Minibinder design against archaeal 5-formyltetrahydrofolate cyclo-ligase

The target is 5-formyltetrahydrofolate cyclo-ligase from Archaea, possibly a single domain of it.

Target sequence: MNKDGLRKVMIGKRNFLTKQEIFDKSKLVQQNLFSLPEFQQAKNVLSYVSFGTEVRTQDIIEHCLIEGKKVVVLFTDIQKHKLLLFKFESFELLAPSDFGIPEPNPKIAKPAKAKDLDLIIAPGLAFDEHKHRVGYGKGYFDSFLSDLKNKSPVVALAYDFQVVDSVPVEENDVKVDKIVTDKRIIE

Starting binder sequence: SEFEEIKEGFKKLDEYVENGELNSPEATKLHIKTLLMYEKYVKENGKFDDDIAVFRFYFYKRMLI

Every structure and every effect on binding described here is computed by a model rather than measured.

Round 1 concerns K61→T, in the binder's third helix. It is predicted to hurt binding. K61 forms a salt bridge with target E103, hydrogen bonds to the backbone of target T76, and rests against both residues and I78. Threonine touches target T76 and I101 but makes neither polar link. A short, neutral side chain cannot pair with the acid, which probably explains the loss. The starting design remains the running best.

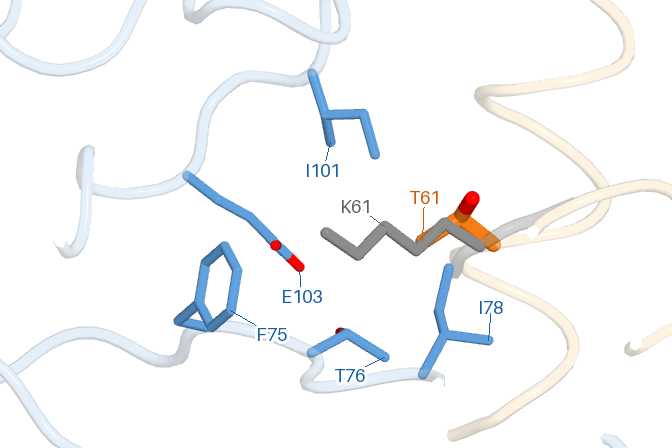
K61→T, with the old side chain in gray, the new one in orange, and target F75, T76, I78, I101 and E103 in blue. Here and below, any dashes link polar atoms that lie close in one sampled model; the discussion ignores those that don't recur across predictions.

In round 2, I32→L in the binder's second helix appears to leave modelled binding no better or worse. Isoleucine sits against target I78, whereas leucine only grazes target I78, H81 and Y140. Binder Y58 also loses touch with target P102. Light contacts may be making up for a firmer one. The swap is not kept.

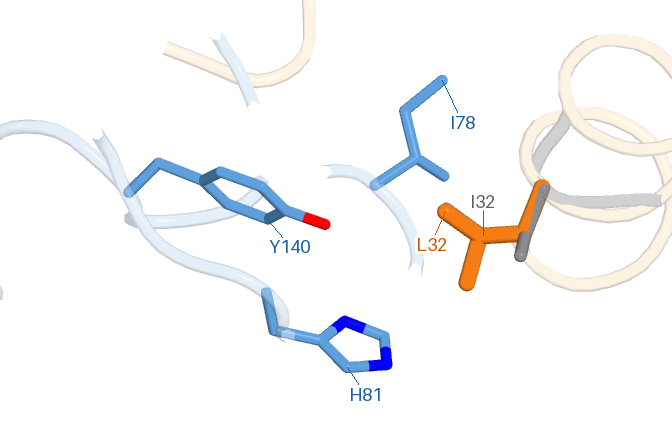
I32→L beside target I78, H81 and Y140.

Round 3 tries K43→D in the binder's second helix; binding holds steady, per the model. Neither side chain has a lasting contact with the target here, which is probably why reversing the charge matters so little. A backbone hydrogen bond appears between binder I65 and target F141 without evident benefit. K43 stays.

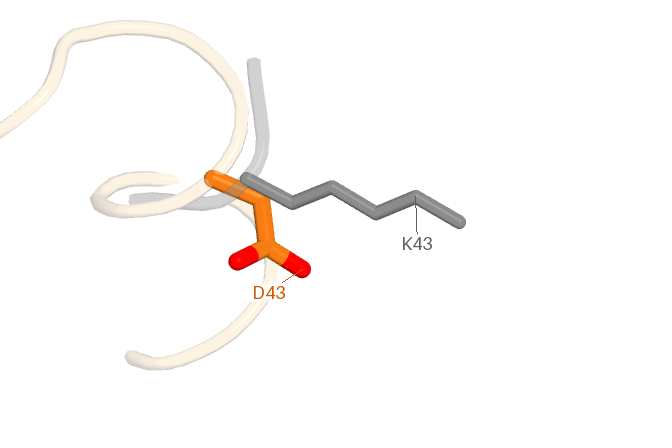
K43→D, with no target residue near enough to draw.

As for I32→K in round 4, the binder is predicted to hold the target about as well as the running best. Lysine lies against target I78 as isoleucine does, presumably using the hydrocarbon part of its side chain. Nearby, binder T28 takes over from binder H31 in hydrogen bonding to target K138. The position seems tolerant, and I32 stays.

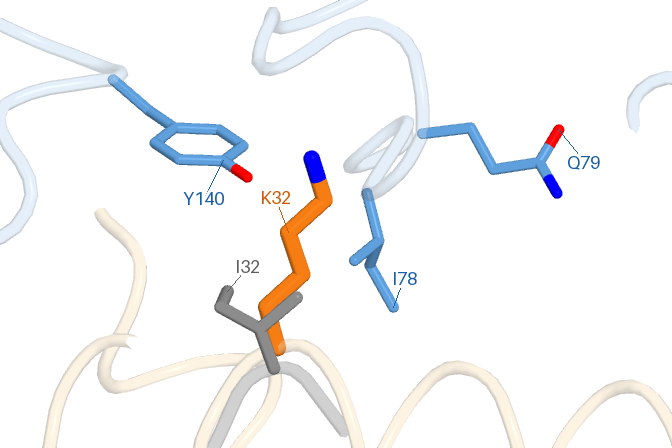
I32→K beside target I78, Q79 and Y140.

Round 5 turns to I65→L, at the binder's last residue, just beyond the third helix. It is predicted to help binding. Isoleucine contacts target L83 and F141. Leucine keeps the L83 contact and trades the packing against F141 for a hydrogen bond between their backbones. That bond brings no gain in round 3, so a likelier reason is that leucine, which branches farther from the backbone, fits this hydrophobic site more comfortably. L65 is carried forward.

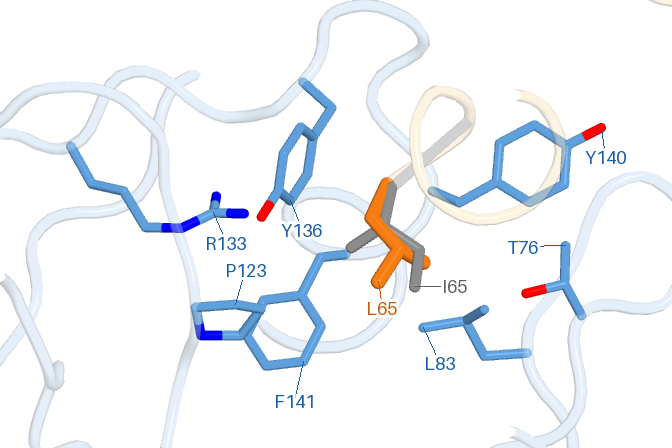
I65→L among target T76, L83, P123, R133, Y136, Y140 and F141.

In round 6, E18→Q, H31→K and L36→Q together appear, in this model, to leave the binder far worse at binding. In the running best, first-helix E18 hydrogen bonds through its backbone to target K8. On the binder's second helix, H31 touches and hydrogen bonds to target K138, and L36 meets target I78. The variant cannot be placed on the target reliably, so its contacts are unknown. Repulsion between the new lysine and K138 is plausible, as is poorer cover for I78, but no single swap can be blamed. All three are dropped.

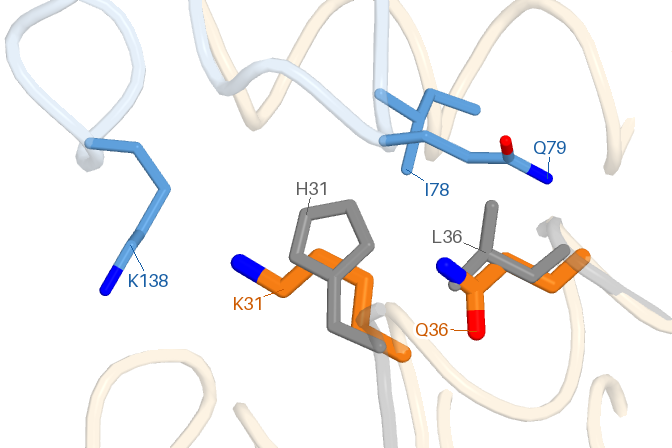
L36→Q and H31→K with target I78, Q79 and K138.

Round 7 tries F59→K in the binder's third helix; predicted binding rises. Phenylalanine only brushes target F51, while lysine settles against it, perhaps because a flexible chain can follow the ring more closely. Elsewhere, binder N23 gains a hydrogen bond to the backbone of target Y136, and binder L65 gains packing with target F141. Binder E18 and H31 lose their hydrogen bonds and binder R62 leaves Y136, so the benefit may be the balance of several shifts. K59 joins the running best.

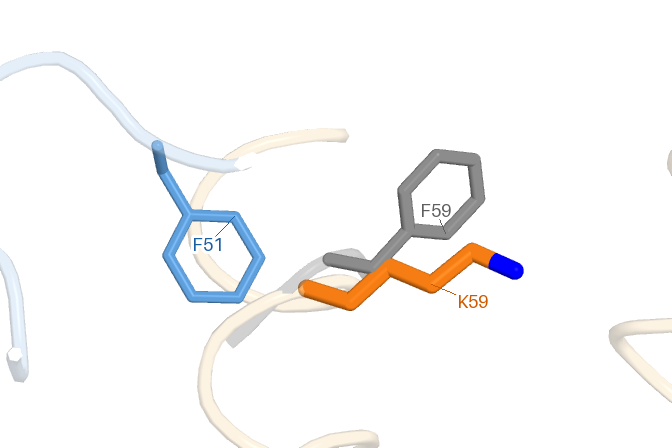
F59→K beside target F51.

As for I52→V in round 8, the binder is expected to bind much like the running best. This third-helix position has no persistent target contact with either residue, so trimming one carbon has little to disturb. I52 stays.

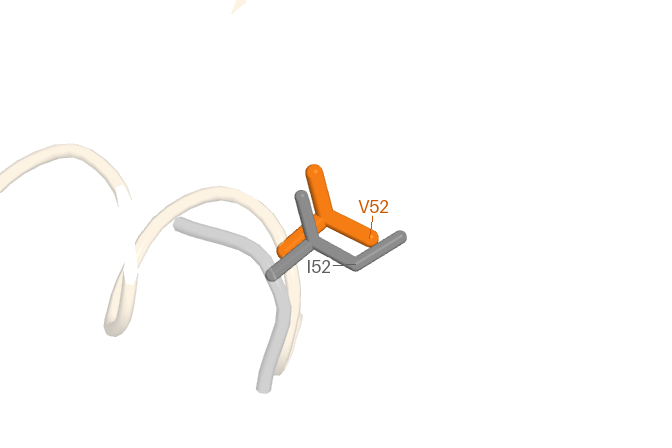
I52→V, with no target residue close enough to show.

Round 9 concerns Y60→F, also in the binder's third helix. It makes no real difference to predicted binding. Although its neighbors in the sequence reach the target, neither ring at position 60 does so consistently, and the hydroxyl seems dispensable for the interface. The swap is not kept.

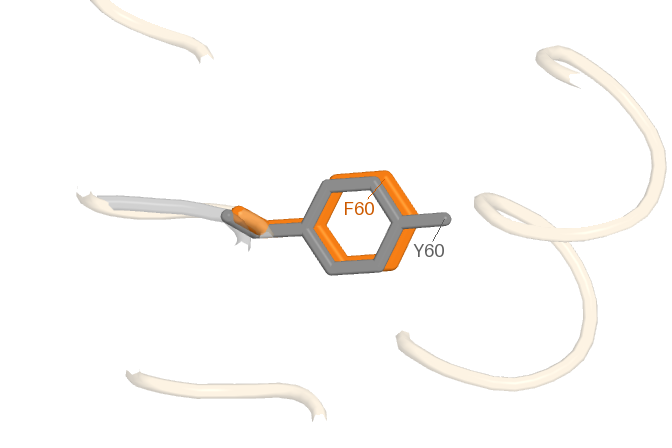
Y60→F, with the target too distant to be drawn.

In round 10, L22→E in the loop between the binder's first two helices appears to make modelled binding worse. Both residues hydrogen bond to target K138 through their backbone, and the glutamate gains no salt bridge with that lysine. The only lost contact is elsewhere, between binder Y58 and target F51, so the local contacts do not explain the result. L22 stays.

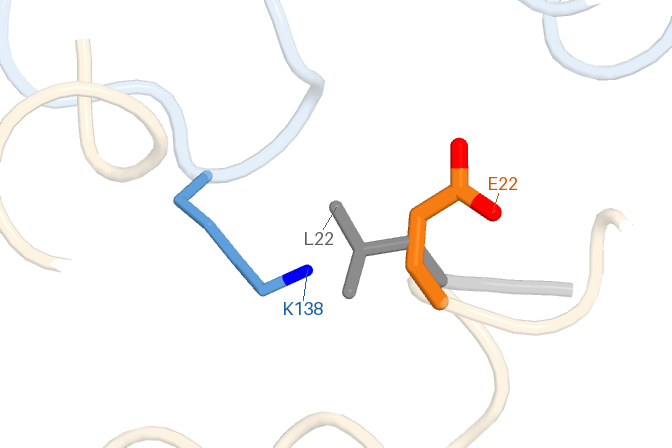
L22→E beside target K138.

Round 11 tries M63→I near the end of the binder's third helix; binding drops sharply, per the model. Both side chains touch target Y136. However, binder Y58 loses target F51 and P102, and binder T28 trades packing for a hydrogen bond at target K138. A backbone bond gained between binder L65 and target F141 does not compensate. Isoleucine branches next to the backbone and may shift the helix where flexible methionine fits easily. M63 stays.

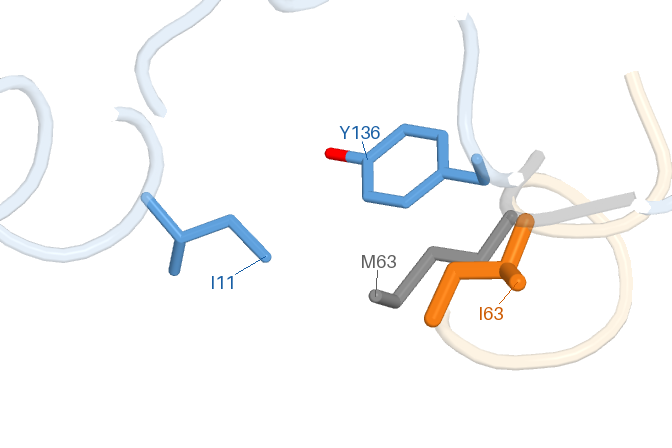
M63→I beside target I11 and Y136.

As for F55→Y in round 12, the binder is predicted to bind about as tightly as the running best. On the third helix, tyrosine keeps phenylalanine's contact with target F51 and also reaches target F99. The extra reach apparently adds little, and the swap is not kept.

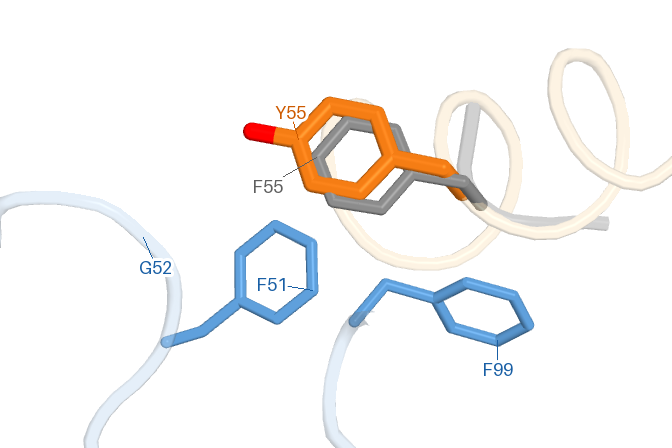
F55→Y beside target F51, G52 and F99.

Round 13 turns to F3→K in the binder's first helix, with D51→P and F55→E in its third. Together they are predicted to help binding. Position 3 has no stable target contact before or after. Binder P51 gives up the aspartate's contact with target F99, and binder E55 only skims target F51, where phenylalanine packs.

Meanwhile, binder Y38 and E39 come to rest against target F99, and Y38 hydrogen bonds to its backbone. Binder K61 loses its hydrogen bond to target T76 and its packing with E103, but keeps the salt bridge. The gain may come from the second helix engaging F99, though no one swap can be credited. All three are carried forward.

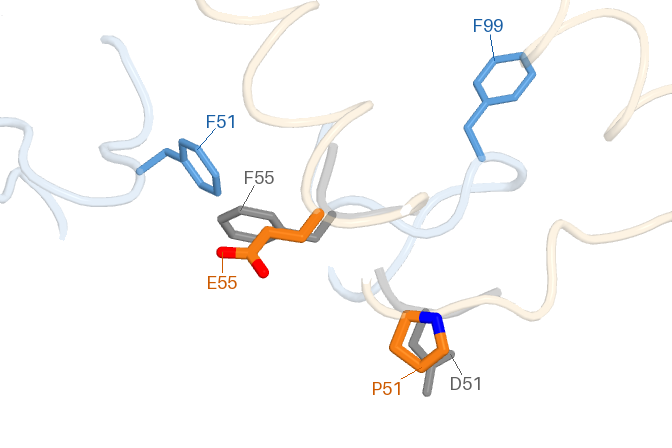
F55→E and D51→P with target F51 and F99.

In round 14, Y38→V, E55→Y and Y58→M appear, in this model, to leave the binder worse at binding. Valine loses both the packing and the hydrogen bond that Y38 makes with target F99. Binder K43 also leaves F99, and binder V54 leaves target G100. In contrast, Y55 sits against target F51, M58 keeps the contacts with target F51, I101 and P102, and binder K61 recovers its bond to target T76. A weaker hold on the F99 loop is a reasonable guess, but the swaps are not tested separately. None is kept.

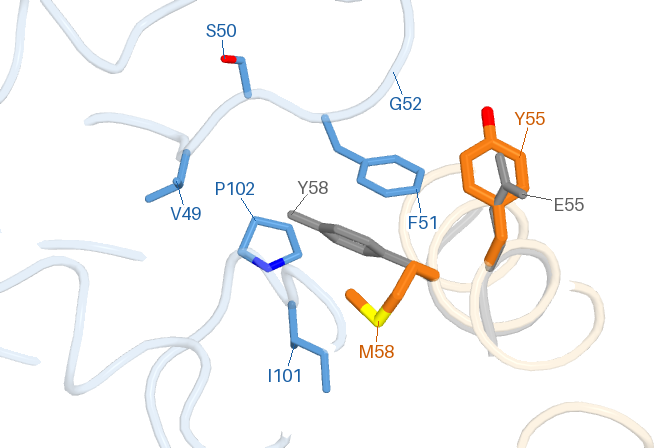
Y58→M and E55→Y with target V49, S50, F51, G52, I101 and P102.

Round 15 tries L65→E at the binder's tip; predicted binding falls steeply. Leucine now nestles against target L83 and F141, with a backbone hydrogen bond to target R133. Glutamate still touches L83 and bonds backbone to backbone with F141, but loses the F141 packing and the R133 link. Placing a charge among hydrophobic residues is probably costly. Binder Y38, E39 and K43 each lose an interaction with target F99 as well. L65 stays.

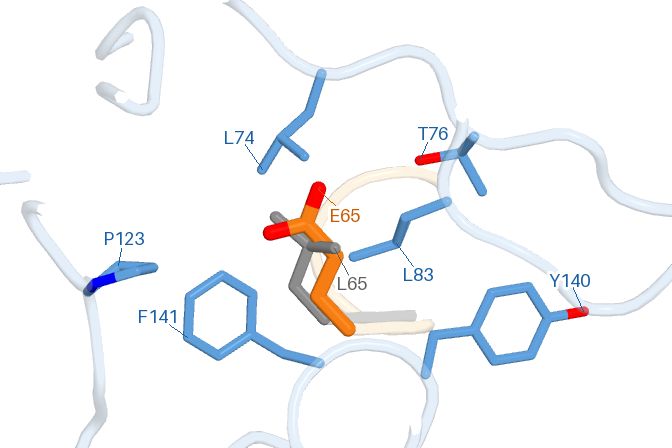
L65→E among target L74, T76, L83, P123, Y140 and F141.

As for E39→Y, K61→H and L65→Y in round 16, the binder is predicted to hold the target far more loosely. Y39 keeps target F99 and adds I78. Y65 presses against target L74, L83, P123, Y136 and F141 and forms backbone bonds along target G139 to F141. H61, like the earlier threonine, lacks the salt bridge to target E103. Binder V17 leaves target I11, and binder N23 and Y38 lose hydrogen bonds to the target's backbone. The missing charge or crowding at the tip may outweigh the added contacts, but their effects cannot be separated. All three swaps are dropped.

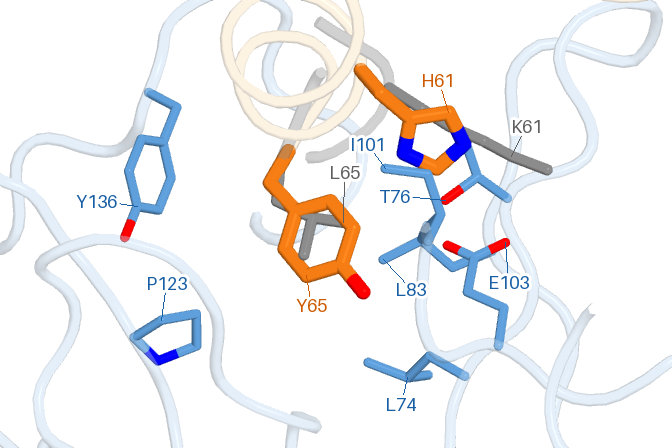
L65→Y and K61→H with target L74, T76, L83, I101, E103, P123 and Y136.

Round 17 concerns Y58→S in the binder's third helix. It leaves predicted binding essentially unchanged. Tyrosine contacts target F51, I101 and P102; serine keeps the first two and hydrogen bonds to the I101 backbone. Binder K61 gains interactions with target T76, I101 and E103, while binder V17 and V54 lose packing and Y38 loses its hydrogen bond. Gains and losses seem to cancel, suggesting that a ring is not essential here. Y58 stays.

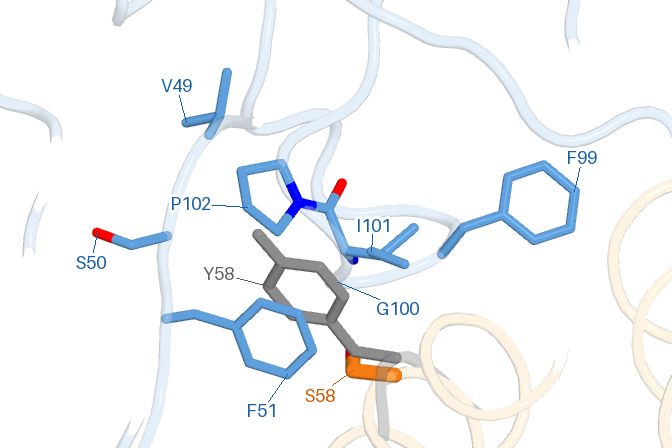
Y58→S among target V49, S50, F51, F99, G100, I101 and P102.

In round 18, E55→T appears to leave modelled binding no better or worse. Both side chains make only glancing contact with target F51 from the binder's third helix, so the negative charge itself seems unimportant. E55 stays.

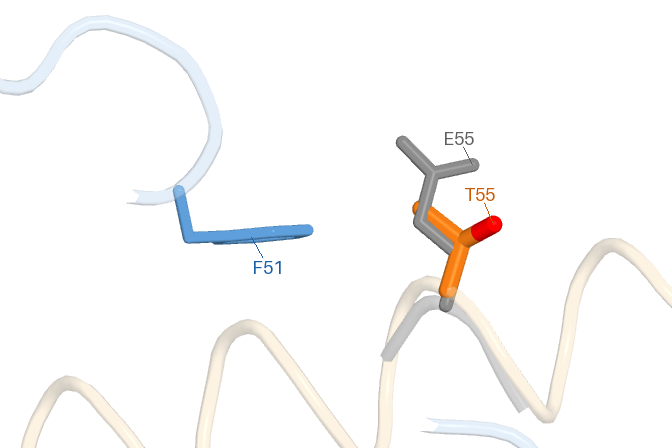
E55→T beside target F51.

The overall best is the design from round 13, which carries F3→K, D51→P, F55→E, F59→K and L at position 65 from I65→L. It is predicted to bind far better than the starting design, and its interface is modelled with confidence.

Final binder sequence: SEKEEIKEGFKKLDEYVENGELNSPEATKLHIKTLLMYEKYVKENGKFDDPIAVERFYKYKRMLL

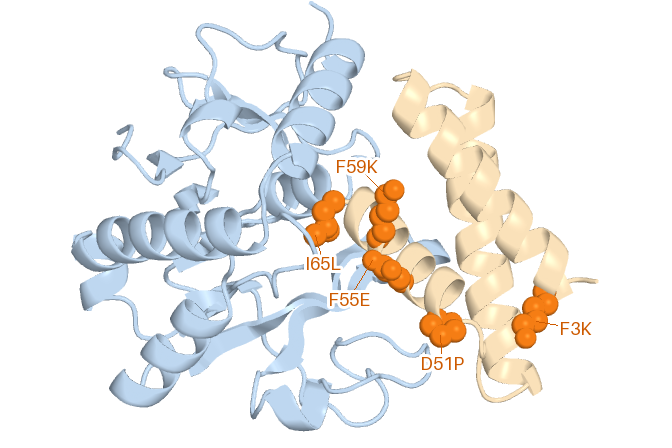
The final complex, with the target in pale blue, the binder in pale orange, and side chains that differ from the start as orange spheres.

The predictions favor a binder anchored by the end of its third helix. Position 65 does best with leucine against target L83 and F141, position 63 prefers methionine to isoleucine against target Y136, and position 61 favors a lysine that pairs with target E103. At position 59, lysine suits target F51 better than phenylalanine does. Binder R62 forms a salt bridge with target E54, and binder L64 lies against target T76, I78, K138 and Y140, though neither is tested by a swap.

The favored design also spreads its second helix across three target sites: T28 and H31 meet target K138, then I32, L35 and L36 cover target I78, and Y38 and its neighbors rest on target F99. Binder positions 32, 43, 52, 55, 58 and 60 tolerate the single swaps tried without predicted gain.

The predictions argue against glutamate at binder positions 22 and 65, isoleucine at 63, and giving up the charge at 61. Lysine at 31, glutamine at 36, valine at 38 and tyrosine at 65 are suspect, but appear only in combined swaps. Extra contacts alone do not ensure better predicted binding; the fit of the tip and the pairing of charges seem to matter more.